Student: What is the starting design, and how does it sit?

Tutor: It is a 69-residue minibinder against a fungal-type protein kinase domain-containing protein from Eurotiomycetidae. All structures and binding effects here are computed, with nothing measured.

Student: For reference, the target sequence is MVAPPGIPTENTNKTPNTTNSHYSYRDITDVSPWPEFTYAHIMQRYVNVLQQTQIASEPMPNTPVPAIKTEPMFAFRFNTYIHNRLRRALRAGFQRLAPQLANLHLTPMTVDVGDAATIVDNFRPDIAFFQAGSAMGTSPNRCPGDLKVSWKWGSGWKTALDELDRREFYQVLSQVNYYMKQNNARYGFVLTDTELVPIKRLDGNGRLLLAQPIQWETKGPERLTILLGLWYLGMLGAANNDWRLL

The starting binder is QSLDDLSDEEKLRFLRHLARKVGPEAERLLAEFLAKRGGKPITEEEYFKIGMALMNVEAARKAREAAQQ

Co-folded model of the target and the binder:
């Protein structure tokens, strides 16, 4: 009898990470902590904006739950319940910052699917942060992001016992790194149904800093929530003198 | 939460993006929907209905693959 039909136990694709000619797990040469991506550091920079907009205290309205069975379902959940909150948070922050934008060297940012920013060679990140008010497809993606499901990738897979899981850890990072390189972006992220992992490039040679993972369930005052983390990634993308890494 | 903050264009961009993630059958399904609506704004009800239809294409494909193993 052939193997029973059922739920895959792990990576069921024998060679998913060897079919891509543009990036691979070997592109990532170092992964180290990004210690500055913290609630305290974010508040040091933006407390006045965040107090007036309540972004820092607002919890994520939903946690992903057992109903998500595929990555498209997670993407739909994100767009339905998170995208509008994040867009509102960015708009509110930049409205409050409007008199200081020039002094702070900030371009107002918005967020949408990757297709809304410039697409390079038909690579479409799941999420783009880009200049607010720009014509669709004309602004670079200043902080590319990708959505994954937690049974296919997690921050803990760096030290997984299974070599294939360790390889998948680097493979997903190589995908986001490629998006960042295409856009000359210093910052990016992976978001799953359990965690947000912000990313900062150190160079063009695959050395990355990863923030402490931000758990989906994190809520309450003085906590770095996923909404606040995504908002801050937008602010990092807004910084005209910092967002680019060639 | 209400979707009154998502414009018609934002809904369409996401639905096209979702269809590409699912595959060609989903892209065809979305194209058929868009052809029928004649340029009208996508209502909140339509957004959910079409989004669920695209995800059902993905679920059906995975079920066929599992049954063949």
């Amino acid at each position: 009898m052939v193997a029973p039909p059922g739920i895959p136990t792990e990576n069921t694709n024998k060679t998913p990470n060897t079919t891509n000619s543009h990036y691979s797990y070997r592109d990532i040469t170092d992964v180290s902590p990004w210690p500055e991506f913290t609630y305290a550091h974010i508040m040091q920079r933006y407390v006045n904006v965040l107090q007036q907009t309540q972004i820092a205290s607002e919890p994520m309205p939903n946690t992903p739950v057992p109903a998500i069975k595929t990555e498209p379902m997670f993407a739909f959940r994100f767009n339905t319940y998170i995208h509008n909150r994040l867009r509102r948070a960015l708009r509110a922050g930049f409205q409050r910052l409007a008199p200081q934008l020039a002094n702070l060297h900030l371009t107002p940012m918005t967020v949408d699917v990757g297709d809304a920013a410039t697409i390079v060679d038909n690579f479409r990140p799941d999420i783009a942060f880009f200049q607010a008010g720009s014509a669709m497809g004309t602004s670079p993606n200043r902080c590319p992001g990708d959505l994954k499901v937690s049974w296919k990738w997690g921050s803990g897979w760096k030290t997984a016992l299974d070599e294939l899981d360790r390889r998948e850890f680097y493979q997903v990072l190589s995908q986001v790194n490629y998006y960042m390189k295409q856009n000359n972006a210093r910052y990016g992220f992976v978001l799953t149904d359990t965690e947000l992992v912000p990313i900062k490039r150190l160079d063009g040679n695959g050395r990355l800093l990863l923030a402490q993972p931000i758990q989906w369930e994190t809520k309450g005052p003085e906590r770095l929530t996923i909404l606040l983390g995504l908002w801050y990634l937008g602010m990092l993308g807004a910084a005209n003198n910092d967002w680019r890494l060639l | 939460q209400s979707l009154d903050d998502l414009s018609d264009e934002e809904k369409l961009r996401f639905l096209r993006h979702l269809a590409r993630k699912v595959g060609p059958e989903a892209e065809r399904l979305l194209a058929e929907f868009l052809a029928k609506r004649g340029g009208k704004p996508i209502t909140e009800e339509e957004y959910f209905k079409i989004g669920m239809a695209l995800m059902n294409v993905e679920a059906a494909r995975k079920a066929r693959e599992a049954a063949q193993q």

Tutor: The binder's helices 1 and 3 lie against a helical stretch of the target, with binder F14, Y47, F48 and M55 gathered around target F76. Helix 1 also forms salt bridges with target E71, R87, D112, D115 and D126, while the binder's N-terminal loop reaches target N84 and R88.

Student: Taking that as the working design, would M55L/E58D be a step backward?

Tutor: No, it is a predicted step forward, and becomes the working design. In helix 3, L55 keeps methionine's contacts with target P72, M73 and F76, while the shorter D58 draws back from target T70 and P72. Binder K21 now reaches P72. Leucine may fit that greasy patch with less flexibility to lose, but neither mutation is tested alone.

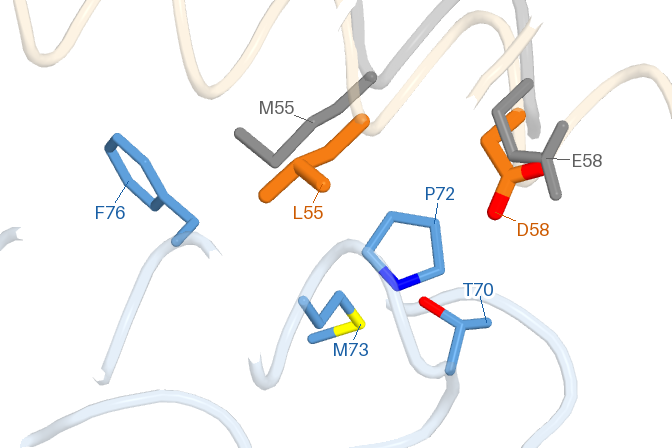
M55L/E58D beside target T70, P72, M73 and F76, with old side chains gray, new ones orange and target residues blue. Here and below, any dashes link polar atoms that lie close in one sampled model; a bond that most other predictions lack is treated as absent in the text.

Student: Which direction does binding move with F48Y/Q69L?

Tutor: Nowhere much, by prediction, so the working design stands. Y48 in helix 3 still rests against target F76 but loses target T80, and the binder's last residue makes no lasting contact in either form. The added hydroxyl seems tolerated without offering anything.

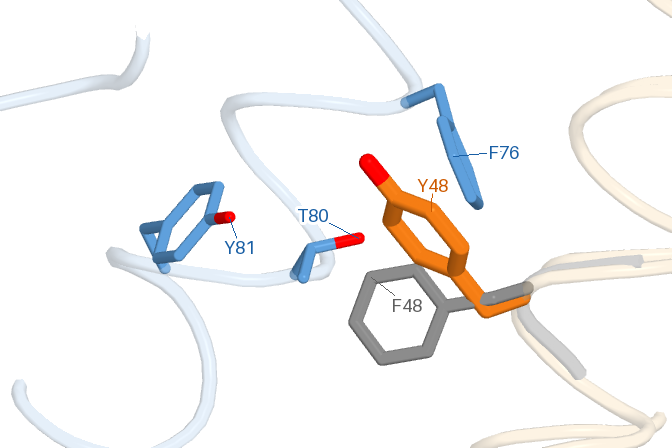
F48Y with target F76, T80 and Y81.

Student: How does G51I/A59V compare with the working design in affinity?

Tutor: It falls short in the prediction and is dropped. I51 gains contact with target F76, and V59 grazes target K69 and M73. However, binder Y47 loses F76 and binder F48 loses target T80, so added bulk in helix 3 may displace useful neighbors.

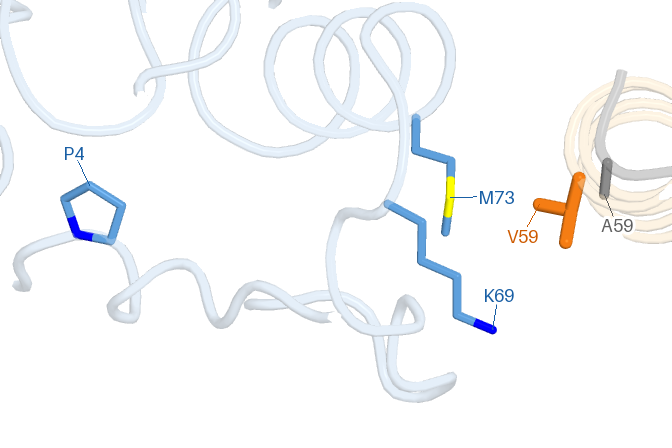
A59V with target P4, K69 and M73.

Student: Give me a call on R13Y/R20Y: keep, cut, or indifferent?

Tutor: Cut; predicted binding is far worse. These helix 1 arginines pair with target D112 and D115, which tyrosine has no charge to do. That is a plausible cause, though the mutant cannot be placed reliably enough to read its contacts.

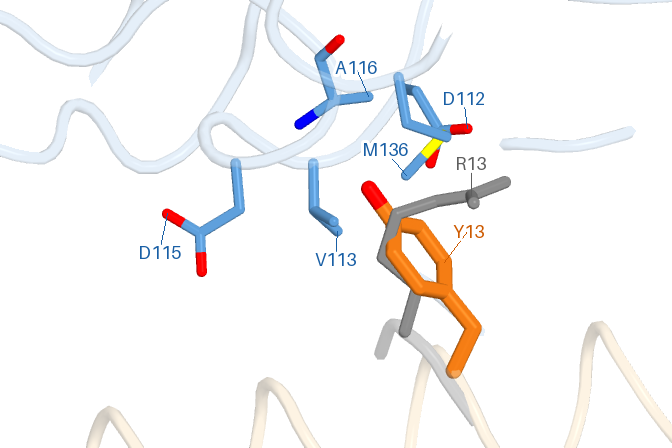
R13Y with target D112, V113, D115, A116 and M136.

Student: Does V22T/A59S make this a better binder?

Tutor: No, a much worse one as modelled. V22 in helix 1 lies against target P72, which the more polar threonine only brushes. Position 59 stays clear of the target. Weakened nonpolar packing may contribute, but the contacts hardly explain so large a drop.

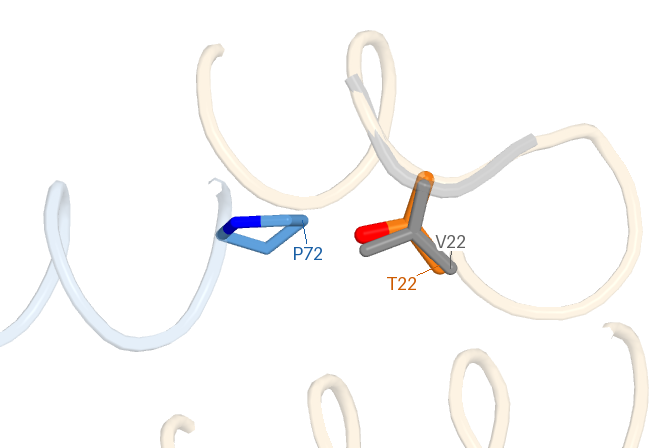
V22T beside target P72.

Student: If S2D/A59R were made, would binding suffer?

Tutor: No, it is expected to hold steady, and the working design stays. D2 in the N-terminal loop only skims target R88, and R59 reaches target M73, while binder D5 loses its salt bridge to R88. Position 59 apparently has room for a long side chain.

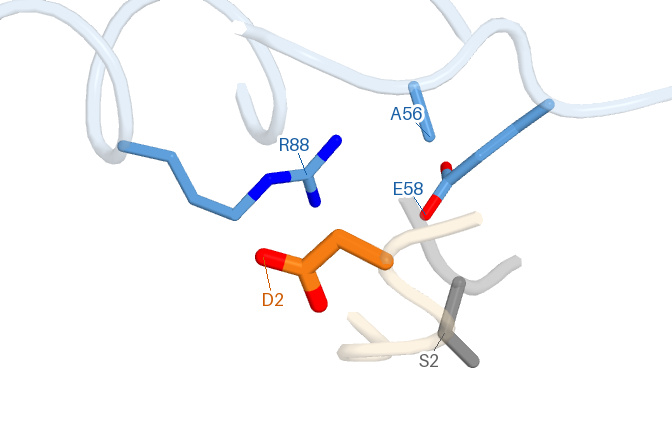
S2D with target A56, E58 and R88, the old binder laid onto the new pose.

Student: Would Y47W/A66S be a step backward?

Tutor: Yes, predicted binding worsens. W47 touches target F76 and N79 but gives up tyrosine's hydrogen bonds to target N79 and T80, and binder F48 loses T80 too. Position 66 is away from the interface, so I suspect the missing hydroxyl or the bigger ring.

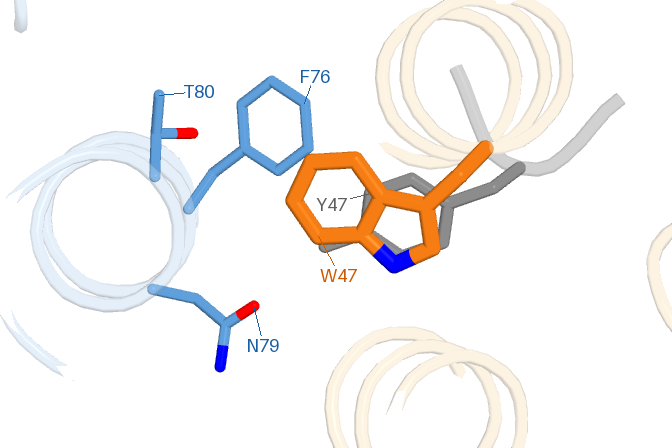
Y47W with target F76, N79 and T80.

Student: Which way does binding move with R20M/K21G?

Tutor: Downward, as computed. M20 still touches target R124 and removes a like-charge pairing there, but forfeits the salt bridge to target D115. G21 loses lysine's bridges to target E71 and D126 along with its packing, and the binder shifts. Helix 1 probably needs positive charge facing these acids, and glycine may also loosen it.

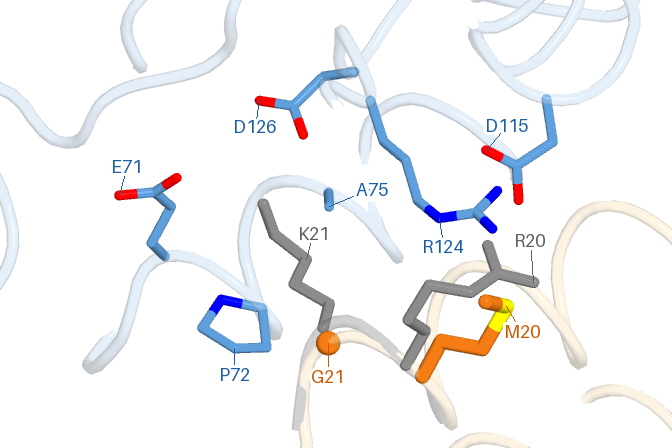
R20M/K21G with target E71, P72, A75, D115, R124 and D126.

Student: How does H17R/G51Y compare with the working design?

Tutor: Its predicted affinity falls far short, and no dependable bound arrangement emerges. H17 in helix 1 fits against target V113 and D126 and hydrogen-bonds to target D115, while G51 sits close to target F76. Both replacements are larger, so crowding at either site is conceivable.

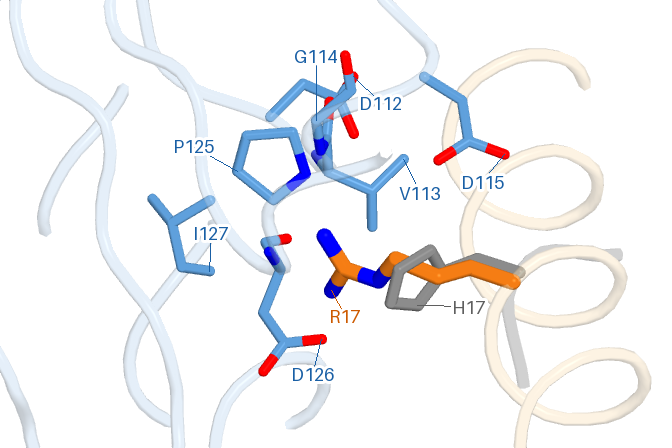
H17R laid onto the earlier design's pose, with target D112, V113, D115 and D126.

Student: What is your call on K21R/A59P?

Tutor: Cut; modelled binding drops sharply. R21 preserves the salt bridges to target E71 and D126, though it loses target P72. P59 stays off the target, but proline interrupts backbone hydrogen bonding and could distort helix 3. The pair leaves arginine's own effect unresolved.

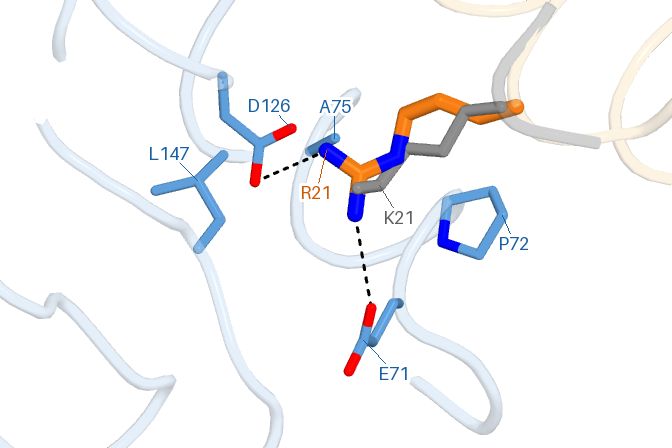
K21R with target E71, P72, A75 and D126.

Student: Does L6A/H17A make a better binder?

Tutor: Yes, the prediction says so, and this mutant becomes the working design. A6 gives up only glancing loop contacts. A17 keeps target V113 but loses target D126 and the hydrogen bond to target D115. The contacts show no obvious gain; perhaps a small, helix-favoring residue seats more easily than histidine.

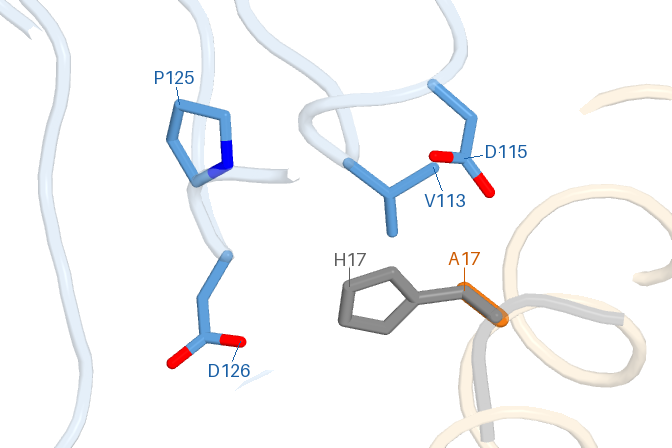
H17A with target V113, D115, P125 and D126.

Student: Would binding suffer with Q1E/L3H?

Tutor: No, it should hold steady by prediction, so neither mutation is carried forward. Position 1 makes no lasting contact, and H3 loses leucine's faint touch on target N79 and T80. Binder D4 gains a salt bridge to target R91, suggesting a loop that rearranges with little consequence.

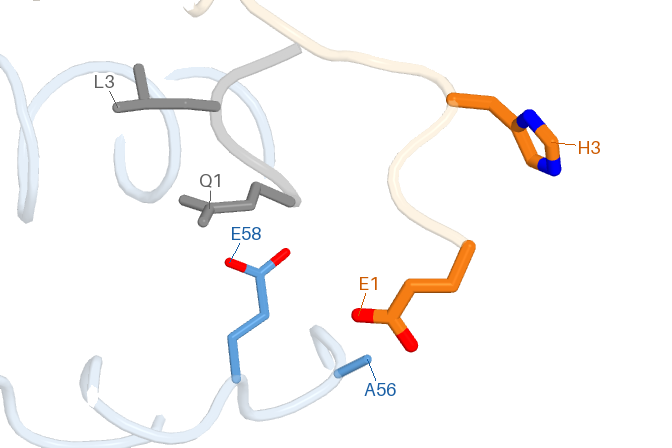
Q1E/L3H with target A56 and E58, the old binder laid onto the new pose.

Student: Would D5E/R13K be a step backward?

Tutor: Yes, computed binding worsens. E5, like the aspartate, is only marginally in contact. K13 retains the salt bridge to target D112 and contact with target M136, but loses target A116. Charge alone may not replace arginine's broad, flat tip.

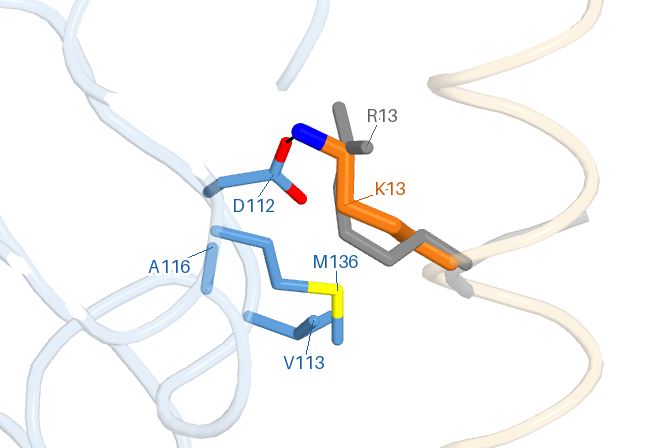
R13K with target D112, V113, A116 and M136.

Student: Which direction does binding take with A6L/F14I?

Tutor: Upward in the prediction, giving a new working design. The restored L6 lies against target N84. I14 in helix 1 keeps target F76 and N79 but releases target A75 and V113. Binder Y47 gains packing on target T80 while losing its hydrogen bond to N79. A smaller hydrophobe may let the helices settle better, though the credit could belong to either mutation.

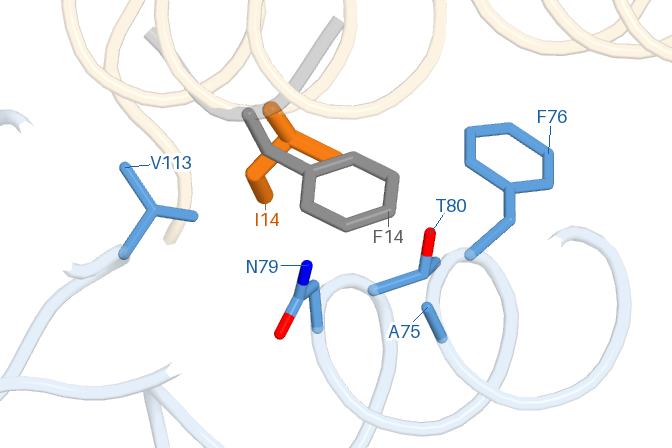
F14I with target A75, F76, N79, T80 and V113.

Student: How does I14D/R20K compare with that?

Tutor: It falls far below in predicted affinity. D14 gains a hydrogen bond to target H83 and a salt bridge to target R87, but leaves target F76 and sits near the like-charged target D112. K20 keeps the bridge to target D115 but stops packing against target R124, and binder Y47 loses target T80. The new polar bonds seem poor compensation for the lost packing.

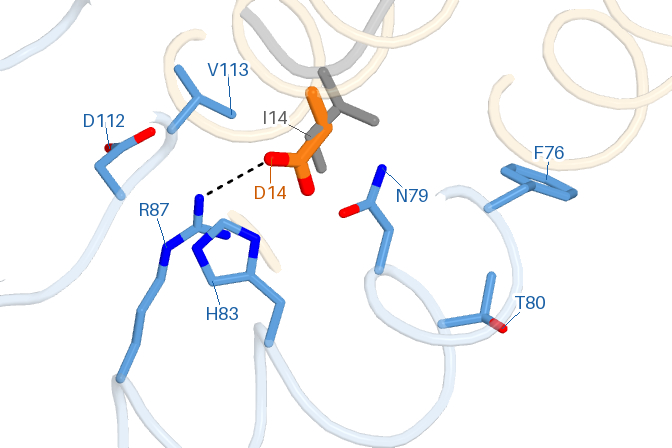
I14D with target F76, N79, H83, R87 and D112.

Student: Keep, cut, or indifferent on L6K/L15R?

Tutor: Cut; the predicted loss is large. K6 hydrogen-bonds to target H83 and N84 but brings positive charge near target R87. R15 in helix 1 moves against target F76, the binder shifts, and its I14 and Y47 both lose F76. Charge probably disrupts this nonpolar cluster.

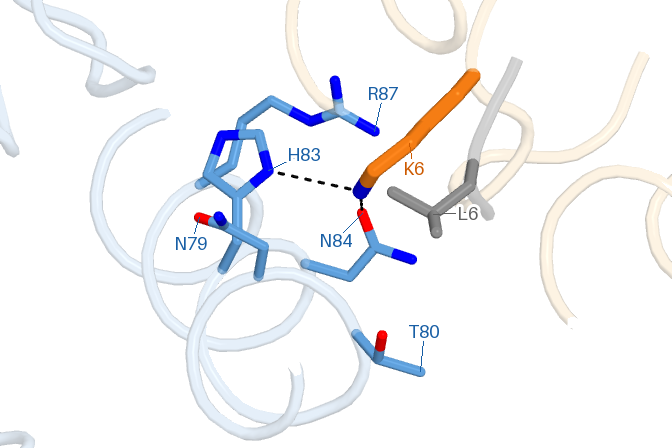
L6K with target N79, H83, N84 and R87.

Student: Is E10V/K62R a better binder?

Tutor: No, it is predicted to be worse. V10 in helix 1 still touches target R87 but cannot form glutamate's salt bridge. R62 in helix 3 gains contact with target T70, which apparently does not make up for it.

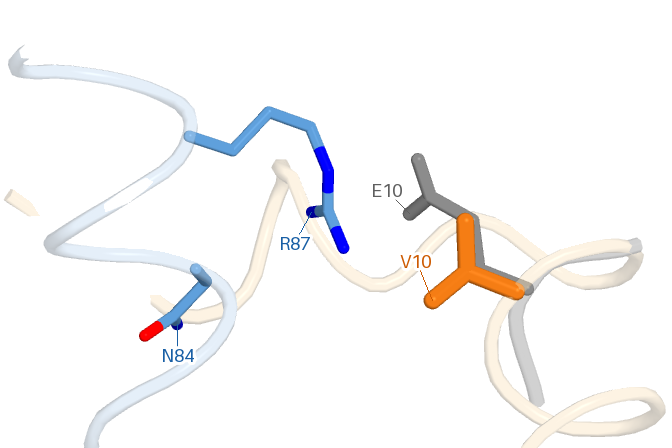
E10V with target N84 and R87.

Student: If Y47V/F48I were made, would binding suffer?

Tutor: Yes, heavily, according to the prediction. Both smaller helix 3 residues still touch target F76, but both lose target T80, including tyrosine's hydrogen bond, and position 48 loses target Y81. The aromatic rings likely supply reach that these branched side chains lack.

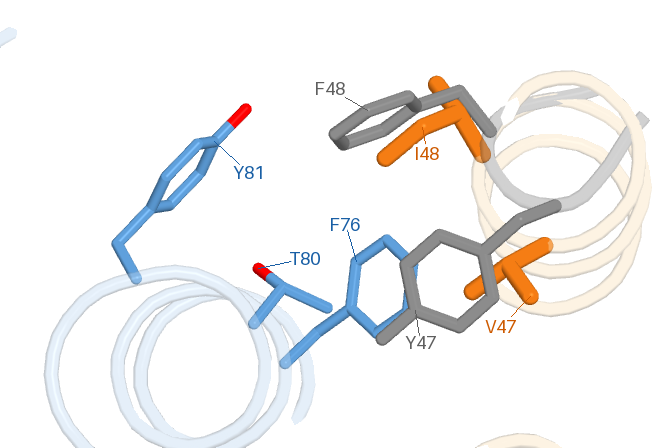
Y47V/F48I with target F76, T80 and Y81.

Student: Which design comes out best overall?

Tutor: The one carrying F14I/H17A/M55L/E58D, with position 6 back at leucine. It is predicted to bind far better than the start, with a confidently modelled interface.

Its sequence is QSLDDLSDEEKLRILRALARKVGPEAERLLAEFLAKRGGKPITEEEYFKIGMALLNVDAARKAREAAQQ

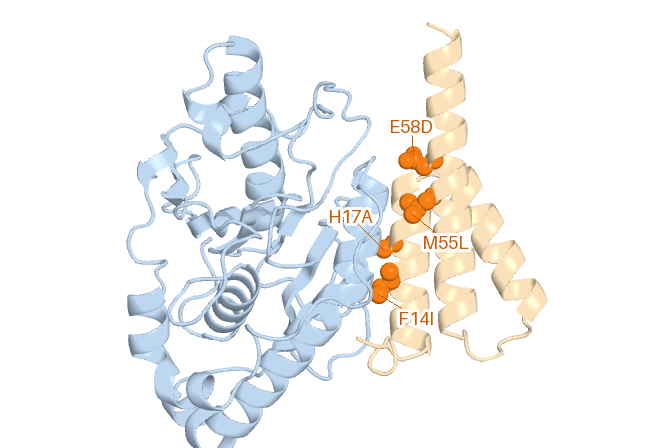
The final complex, with the target pale blue, the binder pale orange and side chains that differ from the start as orange spheres.

Student: So what does this target want from a binder?

Tutor: The predictions favor nonpolar cover over target P72, M73 and F76, supplied by binder I14, L18, V22 and L55. They favor aromatics at binder 47 and 48, with tyrosine hydrogen-bonding to target T80, and small residues at 17 and 51.

Around that core, they favor complementary charges along helix 1: E10 for target R87, R13 for target D112, R20 for target D115, and K21 for target E71 and D126. The binder's extreme ends seem forgiving.

They disfavor charge or added polarity at binder 14, 15 and 22, bulk at 51, proline within helix 3, and removing those salt bridges. Since the mutations come in pairs, each single-position preference remains an inference.